Scientist: The target is 8-oxo-dGTP diphosphatase from Actinomycetes: MDNRGTCKTDAVTVDEDVHIVAAGLLKRGGRGLLLHRAPARRWYPDCWDLPGGHVEDGETPAAALRRELREELGVAAVITGTPFAQVIGADFRMDVWVVESWDGEPASLDPTEHDALAWLNHGEMTALKLADARLPALFEAALR

The starting design, our first parent, is a 72-residue minibinder: MSESERIILLIENLVKEGKLTPEEALQILKELAREYEEAIKNAKSEEEKEELEKSLKRVKKFIREMYEEIFQ

Backbone model:
Amino acid sequence: MDNRGTCKTDAVTVDEDVHIVAAGLLKRGGRGLLLHRAPARRWYPDCWDLPGGHVEDGETPAAALRRELREELGVAAVITGTPFAQVIGADFRMDVWVVESWDGEPASLDPTEHDALAWLNHGEMTALKLADARLPALFEAALR
Amino acid sequence: MSESERIILLIENLVKEGKLTPEEALQILKELAREYEEAIKNAKSEEEKEELEKSLKRVKKFIREMYEEIFQ
């Protein structure tokens, strides 16, 4: 079995052609937060995804996640330690933190990118159209 | 419209129509970039080389923008 979503020993070594993405699973009361990608988006429209984004030059993945959560949701999140999981694709690595503490109330701040948010347990989220098929395993592990 | 521009539009339409996934589209675009890189090495004139380099730049820019849009 390809163990790309949960095995840190298989992490892609960083080179110039690998895109680094940081994502956060905000956890509250046995539920995780997903954002609905707006239907007009060119890629992966009309499906549910984690908040986060591309790590910019000169930025650590944790710093990128803090910036993205402020921009997308309006929250100042506590991001510490190493990622909970890494999701490995052909040319990208997504570092995922479970985020348990933040200041602010999450809201969809740019509806052209994400037009809804929802707090979901594992069972509820598996019924949704998801941007990545590996999200259910991530929810199962993180929401235990 | 240049060859690379036509191919990019075709790929975008195929994704919009559900005939390609974004992941498949990226794979095709990366193969195309590699083909342009090899063609540059074998270019027979400066004019051909410059046209191929412009096409390569266009495809690489589109790939970069695509990743940025996918993950934000």
């Amino acid at each position: 079995m390809d163990n790309r979503g949960t095995c840190k020993t298989d992490a892609v070594t960083v080179d110039e052609d690998v895109h680094i993405v940081a994502a956060g699973l905000l956890k509250r009361g046995g539920r995780g937060l997903l954002l609905h990608r707006a239907p007009a988006r060119r890629w992966y429209p009309d499906c549910w995804d984690l908040p986060g984004g591309h790590v910019e030059d000169g930025e650590t993945p944790a710093a990128a996640l803090r910036r993205e959560l402020r921009e997308e949701l309006g929250v100042a999140a506590v991001i510490t330690g190493t990622p909970f999981a890494q999701v490995i694709g052909a040319d990208f690595r997504m570092d995922v933190w479970v985020v348990e503490s933040w200041d602010g109330e999450p809201a969809s701040l740019d509806p052209t990118e994400h037009d809804a948010l929802a707090w979901l347990n594992h069972g509820e989220m598996t019924a949704l159209k998801l941007a990545d098929a590996r999200l259910p395993a991530l929810f199962e592990a993180a929401l235990r | 419209m240049s060859e690379s521009e036509r191919i990019i539009l075709l790929i975008e339409n195929l994704v919009k129509e559900g005939k390609l996934t974004p992941e498949e589209a990226l794979q095709i675009l990366k193969e195309l970039a590699r083909e342009y890189e090899e063609a540059i090495k074998n270019a027979k004139s400066e004019e051909e080389k410059e046209e191929l380099e412009k096409s390569l730049k266009r495809v690489k820019k589109f790939i970069r923008e695509m990743y940025e849009e996918i993950f934000q």

Where do they meet?

Colleague: The binder's three helices face a site that includes the target's loop residues Arg41 through Tyr44 and Asp91, and its strand residues His19, Val21, Arg37, His54 and Phe92. All structures and outcomes here are computed predictions, untested by experiment.

Scientist: The first trial changes Phe62 to Val and Ile70 to Val in helix 3. Both rest against target Trp43, and Ile70 also contacts target Tyr44 and Arg37. What happens?

Colleague: The pair is predicted to impair binding severely, leaving no reliable pose. Both side chains shrink, which may loosen packing around Trp43.

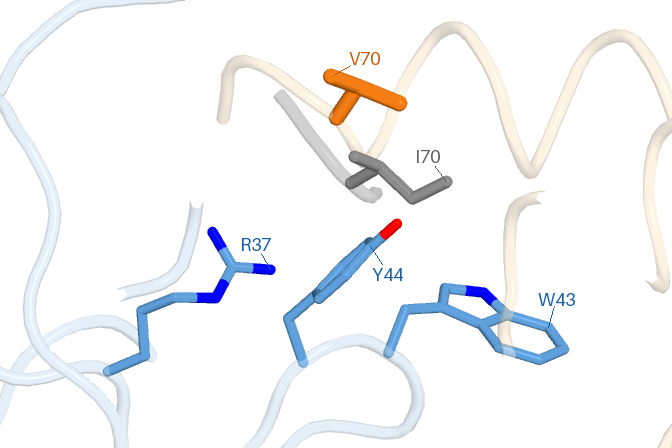
Ile70 to Val overlaid on the parent's pose, with the old side chain gray, the new one orange, and target Arg37, Trp43 and Tyr44 blue. These views use one predicted model apiece and draw its polar contacts as dashes; the text counts only contacts that most of the models share.

Scientist: What about Pro22 to Gly, where helix 2 touches target Trp43 and Tyr44?

Colleague: That is predicted to impair binding greatly, and the binder's placement becomes uncertain. Glycine probably sacrifices both the ring's packing surface and its rigidity.

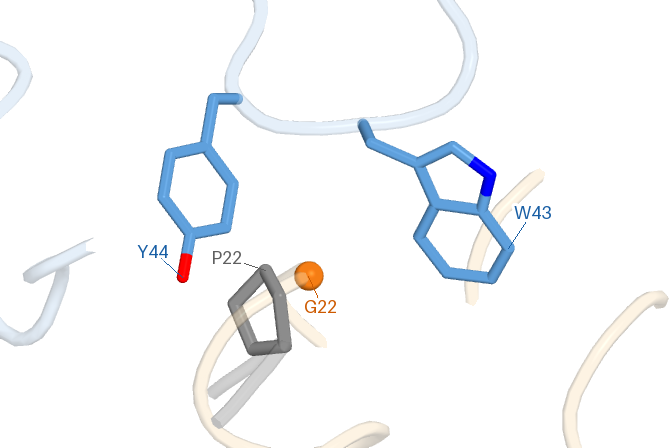
Pro22 to Gly beside target Trp43 and Tyr44.

Scientist: And Ile70 to Val alone, against those same target rings?

Colleague: Even alone, it is predicted to impair binding sharply. No dependable pose emerges. Valine is just one carbon smaller, suggesting that this spot needs precise filling.

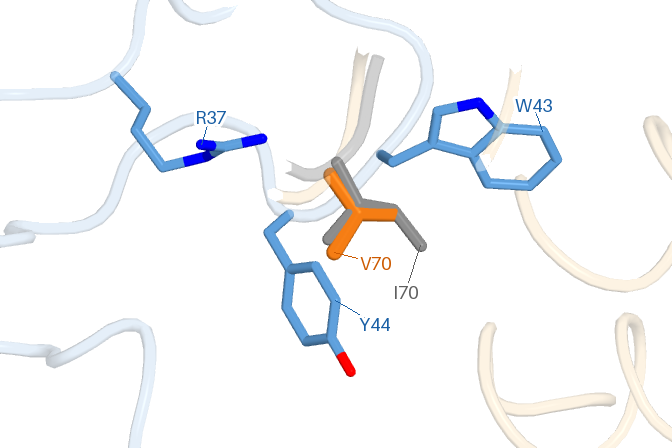
Ile70 to Val with target Arg37, Trp43 and Tyr44.

Scientist: Suppose Ile70 to Arg comes with Val15 to Gly, at a helix 1 position that also touches target Trp43.

Colleague: Together they are predicted to impair binding heavily, with no convincing placement. Burying a charge could be costly, as could losing valine's packing, but the effects cannot be separated.

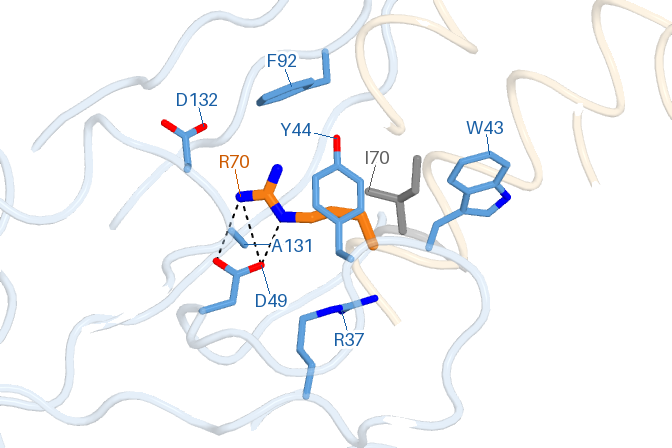
Ile70 to Arg among target Arg37, Trp43, Tyr44, Asp49, Phe92, Ala131 and Asp132.

Scientist: In helix 3, Tyr67 lies against target His19 and Asp91. How does Tyr67 to Gly fare?

Colleague: It is predicted to impair binding drastically, and the pose is unresolved. Removing the side chain likely leaves a gap and makes the helix less stable.

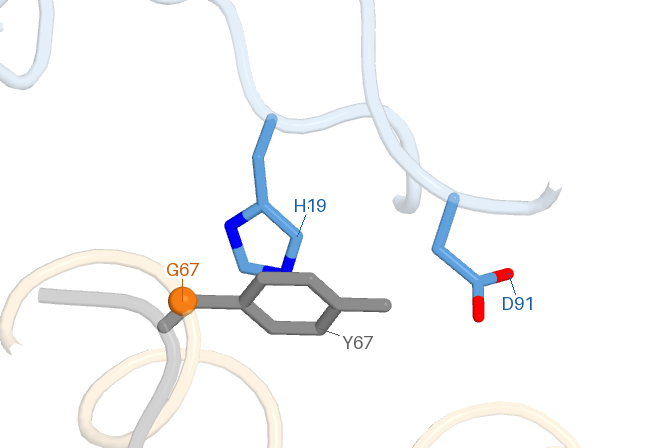
Tyr67 to Gly near target His19 and Asp91.

Scientist: Next come Glu69 to Ile and Ile70 to Leu. Beside Ile70's aromatic contacts, Glu69 forms a salt bridge with target Arg42 and hydrogen bonds with target Arg41 and Trp43.

Colleague: These mutations are predicted to impair binding severely, yielding no trustworthy pose. Isoleucine cannot reproduce glutamate's polar side-chain contacts, and leucine branches differently from isoleucine. Either might be responsible.

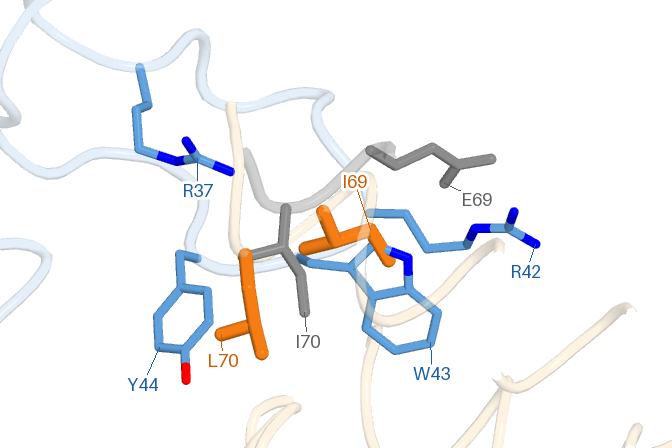
Glu69 to Ile and Ile70 to Leu overlaid on the parent's pose, with target Arg37, Arg42, Trp43 and Tyr44.

Scientist: What does Tyr67 to Ile do, at the position facing target His19 and Asp91?

Colleague: It is predicted to improve binding, and this variant becomes the parent. Isoleucine keeps both contacts as the pose shifts. Binder Glu23 gains hydrogen bonds to target Tyr44 and Ala90, while binder Lys30 loses its salt bridge to Asp91. A compact hydrophobic group may seat better than tyrosine while supplying packing that glycine lacks.

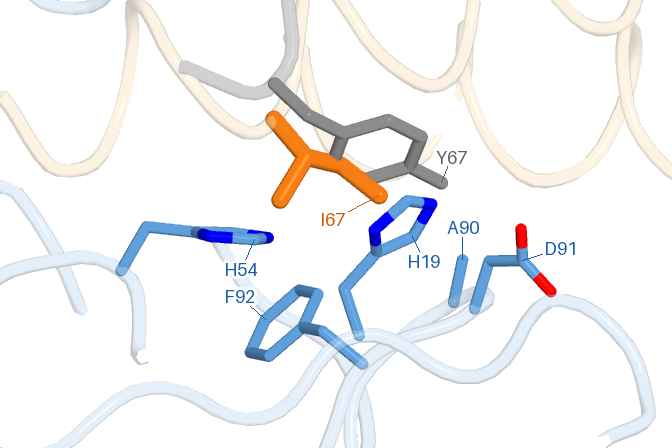
Tyr67 to Ile with target His19, His54, Ala90, Asp91 and Phe92.

Scientist: Then consider Glu23 to His in helix 2. Besides those hydrogen bonds, the glutamate leans on target Gly89 and Ala90.

Colleague: Histidine is predicted to improve binding and is carried forward. It retains the backbone bond to target Tyr44, adds hydrogen bonds to Tyr44 and Asp132, and nestles against Tyr44 and Phe92. A polar ring plausibly suits this aromatic and acidic patch. Elsewhere, binder Arg64 gains a salt bridge with target Asp17.

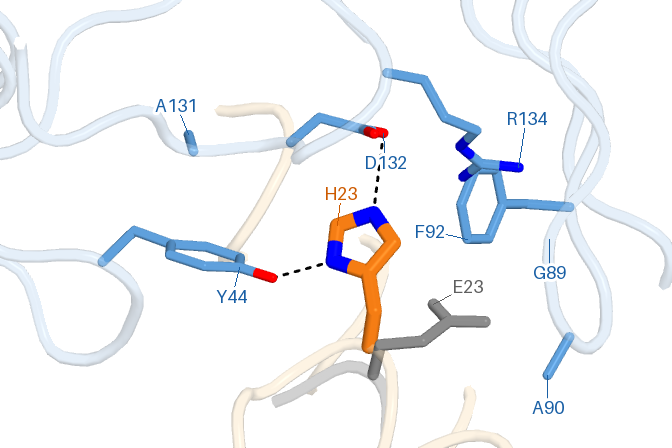
Glu23 to His with target residues including Tyr44, Phe92 and Asp132.

Scientist: How about Ile70 to Met? The isoleucine still meets target Trp43 and Tyr44, its backbone bonded to Arg37.

Colleague: The swap is predicted to impair binding greatly. Those contacts survive, but the binder shifts, losing its His23 bond to target Asp132 and packing on target Ala90 and Asp91. Methionine's longer shape may disturb how the whole binder sits.

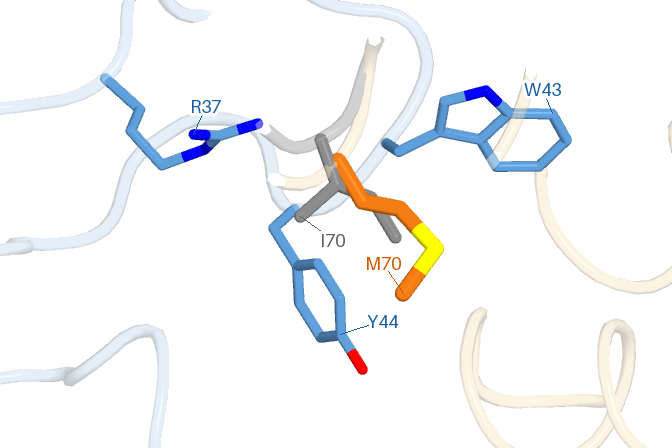
Ile70 to Met beside target Arg37, Trp43 and Tyr44.

Scientist: Another trial combines Pro22 to Ala with Lys30 to Tyr in helix 2. Pro22 touches target Trp43 and Tyr44, while Lys30, in this parent, touches target Ala90 and again bridges to Asp91.

Colleague: The combination is predicted to impair binding strongly, with no credible pose. Losing proline may matter, as the glycine variant suggests, but so may losing the salt bridge.

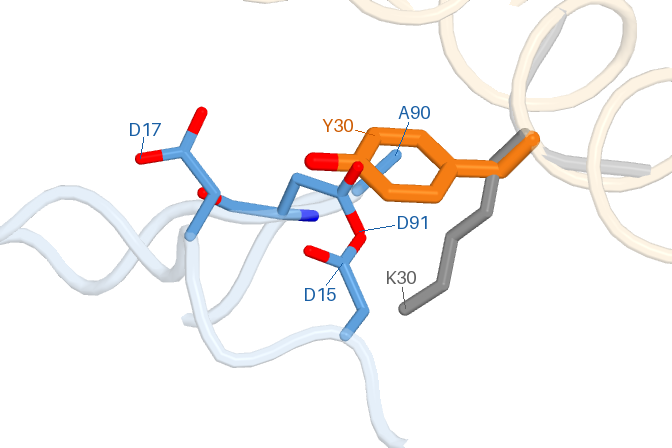
Lys30 to Tyr overlaid on the parent's pose, near target Asp15, Asp17, Ala90 and Asp91.

Scientist: And Gln72 to Asn? The binder's terminal residue only grazes target Arg41, Glu72, Glu113 and His114.

Colleague: Shortening it is predicted to impair binding sharply. Asparagine also makes only glancing contacts, yet the pose moves and sheds the same contacts as with Ile70 to Met. The local contacts don't explain so large an effect.

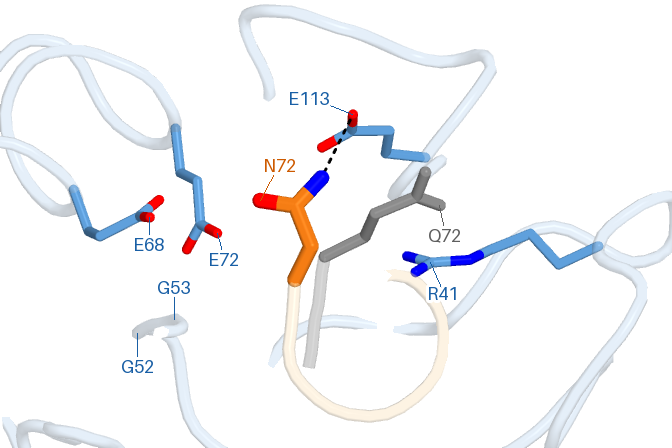
Gln72 to Asn near target Arg41, Gly52, Gly53, Glu68, Glu72 and Glu113.

Scientist: Take Lys30 to Met with Glu37 to Tyr, both in helix 2. Lys30 pairs with target Asp91, and Glu37 brushes target Thr13.

Colleague: They are predicted to impair binding. Methionine touches Asp91 without a salt bridge, and tyrosine stays peripheral. The binder shifts, and its His23 loses target Phe92 and Asp132. The missing positive charge may contribute, though neither mutation is isolated.

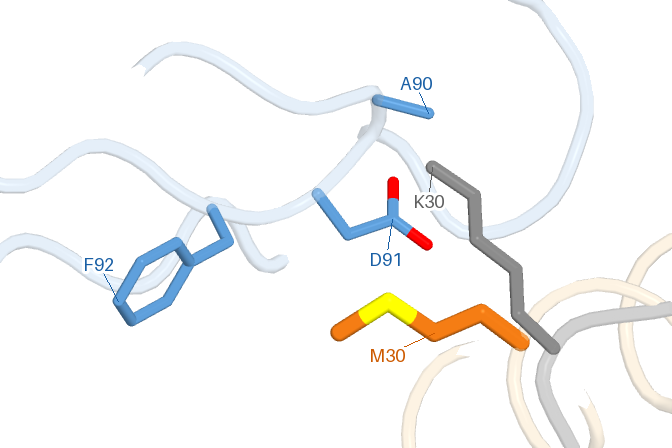
Lys30 to Met with target Ala90, Asp91 and Phe92.

Scientist: What of Gln27 to Leu in helix 2 with Glu68 to Tyr in helix 3? Gln27 skims target Ala90, and binder Glu68 has no consistent partner.

Colleague: This pair is predicted to improve binding, so both enter the parent. Leu27 still only skims Ala90, whereas Tyr68 lies against target His54 and makes a backbone hydrogen bond to it. That ring contact is a plausible reason, although leucine could contribute too.

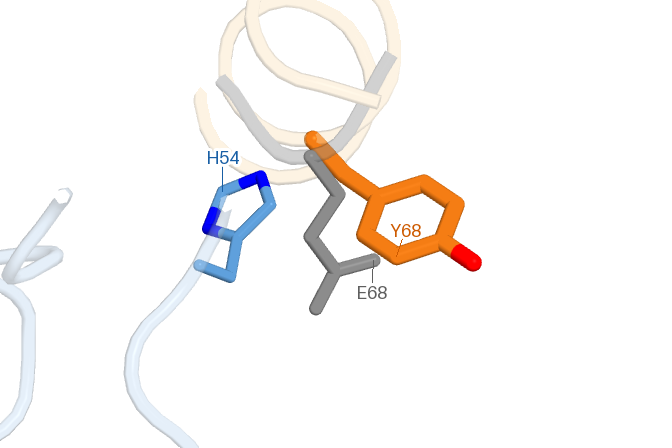
Glu68 to Tyr beside target His54.

Scientist: Met66, in helix 3, sits against target Trp43. What follows from Met66 to Phe?

Colleague: Phenylalanine is predicted to impair binding severely, and the binder cannot be placed reliably. A rigid ring probably crowds a space that flexible methionine fits.

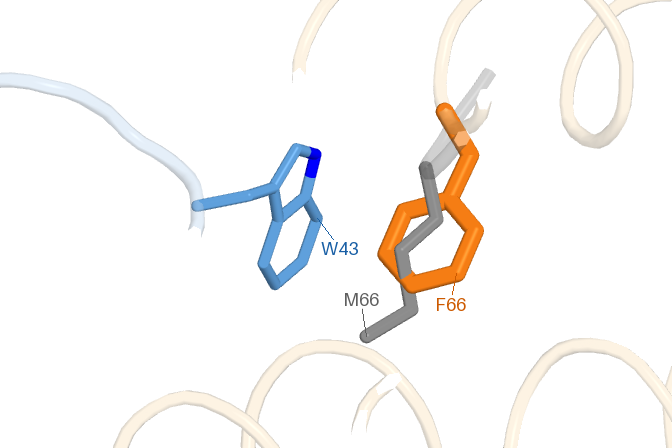
Met66 to Phe beside target Trp43.

Scientist: And Val15 to Ile, where helix 1 meets that same tryptophan?

Colleague: It is predicted to leave binding about unchanged, so the parent keeps valine. Isoleucine maintains the contact with target Trp43, and its extra carbon apparently fits without adding much.

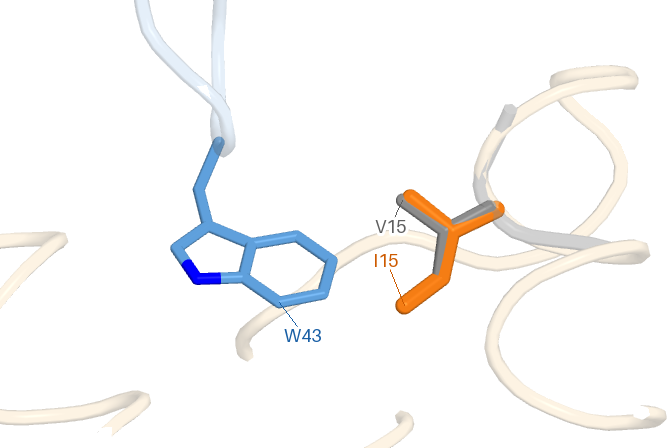
Val15 to Ile beside target Trp43.

Scientist: How does Met66 to Gln fare, given methionine's packing against target Trp43?

Colleague: That mutation is predicted to impair binding greatly. Glutamine touches Trp43 and hydrogen-bonds to it, but binder Phe62 loses its packing there, and binder Glu69 loses its bonds to target Arg42 and Trp43. The amide may compete with Glu69, making the new bond a poor trade.

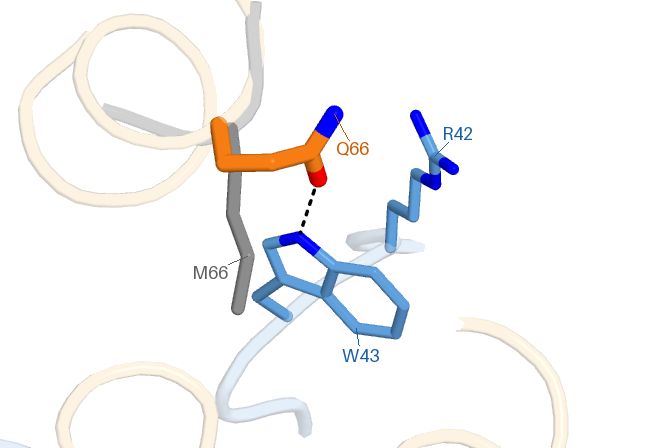
Met66 to Gln with target Arg42 and Trp43.

Scientist: Consider Ile67 to Phe with Phe71 to Leu in helix 3. Ile67 contacts target His19, His54, Asp91 and Phe92, while Phe71 covers target Val21, His54 and Phe92.

Colleague: Jointly they are predicted to impair binding heavily. Both positions lose His54 and Phe92, and in the shifted pose binder His23 loses packing on target Tyr44 and Phe92. Where the bulk sits seems to matter, though either mutation could dominate.

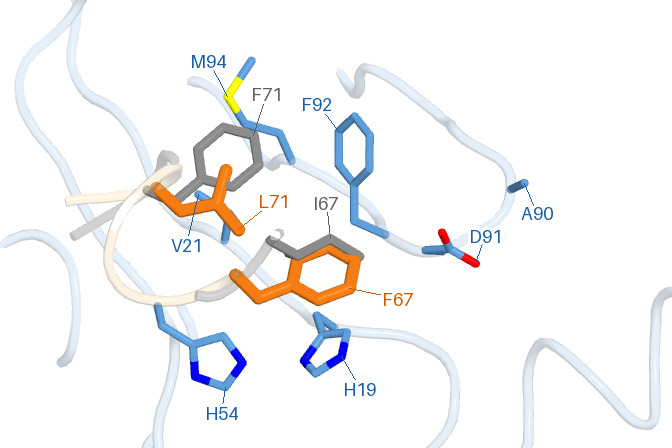
Ile67 to Phe and Phe71 to Leu with target residues including His19, Val21, His54 and Phe92.

Scientist: Which design is best overall?

Colleague: The one carrying Glu23 to His, Gln27 to Leu, Tyr67 to Ile and Glu68 to Tyr: MSESERIILLIENLVKEGKLTPHEALLILKELAREYEEAIKNAKSEEEKEELEKSLKRVKKFIREMIYEIFQ

Together these are predicted to improve binding greatly over the start, with a confidently modelled interface.

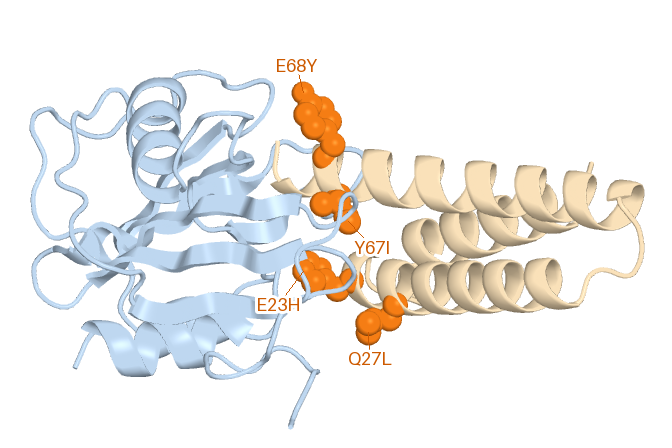
The final complex, with the target pale blue, the binder pale orange and side chains differing from the start as orange spheres.

Scientist: So what does this target want from a binder?

Colleague: The predictions favor closely fitted hydrophobic packing around target Trp43 and Tyr44, supplied by binder Val15, Pro22, Phe62, Met66 and Ile70. Position 15 also accepts isoleucine. Alongside, they favor an acidic Glu69 pairing with target Arg42 and a basic Lys30 near target Asp91, though neither is changed alone.

Across the rest of the site, they favor a polar ring at binder position 23 reaching target Tyr44 and Asp132, and a compact hydrophobic side chain at 67. Paired mutations also suggest aromatics at 68 and 71, against target His54 and, for 71, Phe92.

They argue against glycine at packing positions, phenylalanine or glutamine at 66, shortening Gln72, and even conservative replacements for Ile70. Shape appears to matter here as much as hydrophobicity.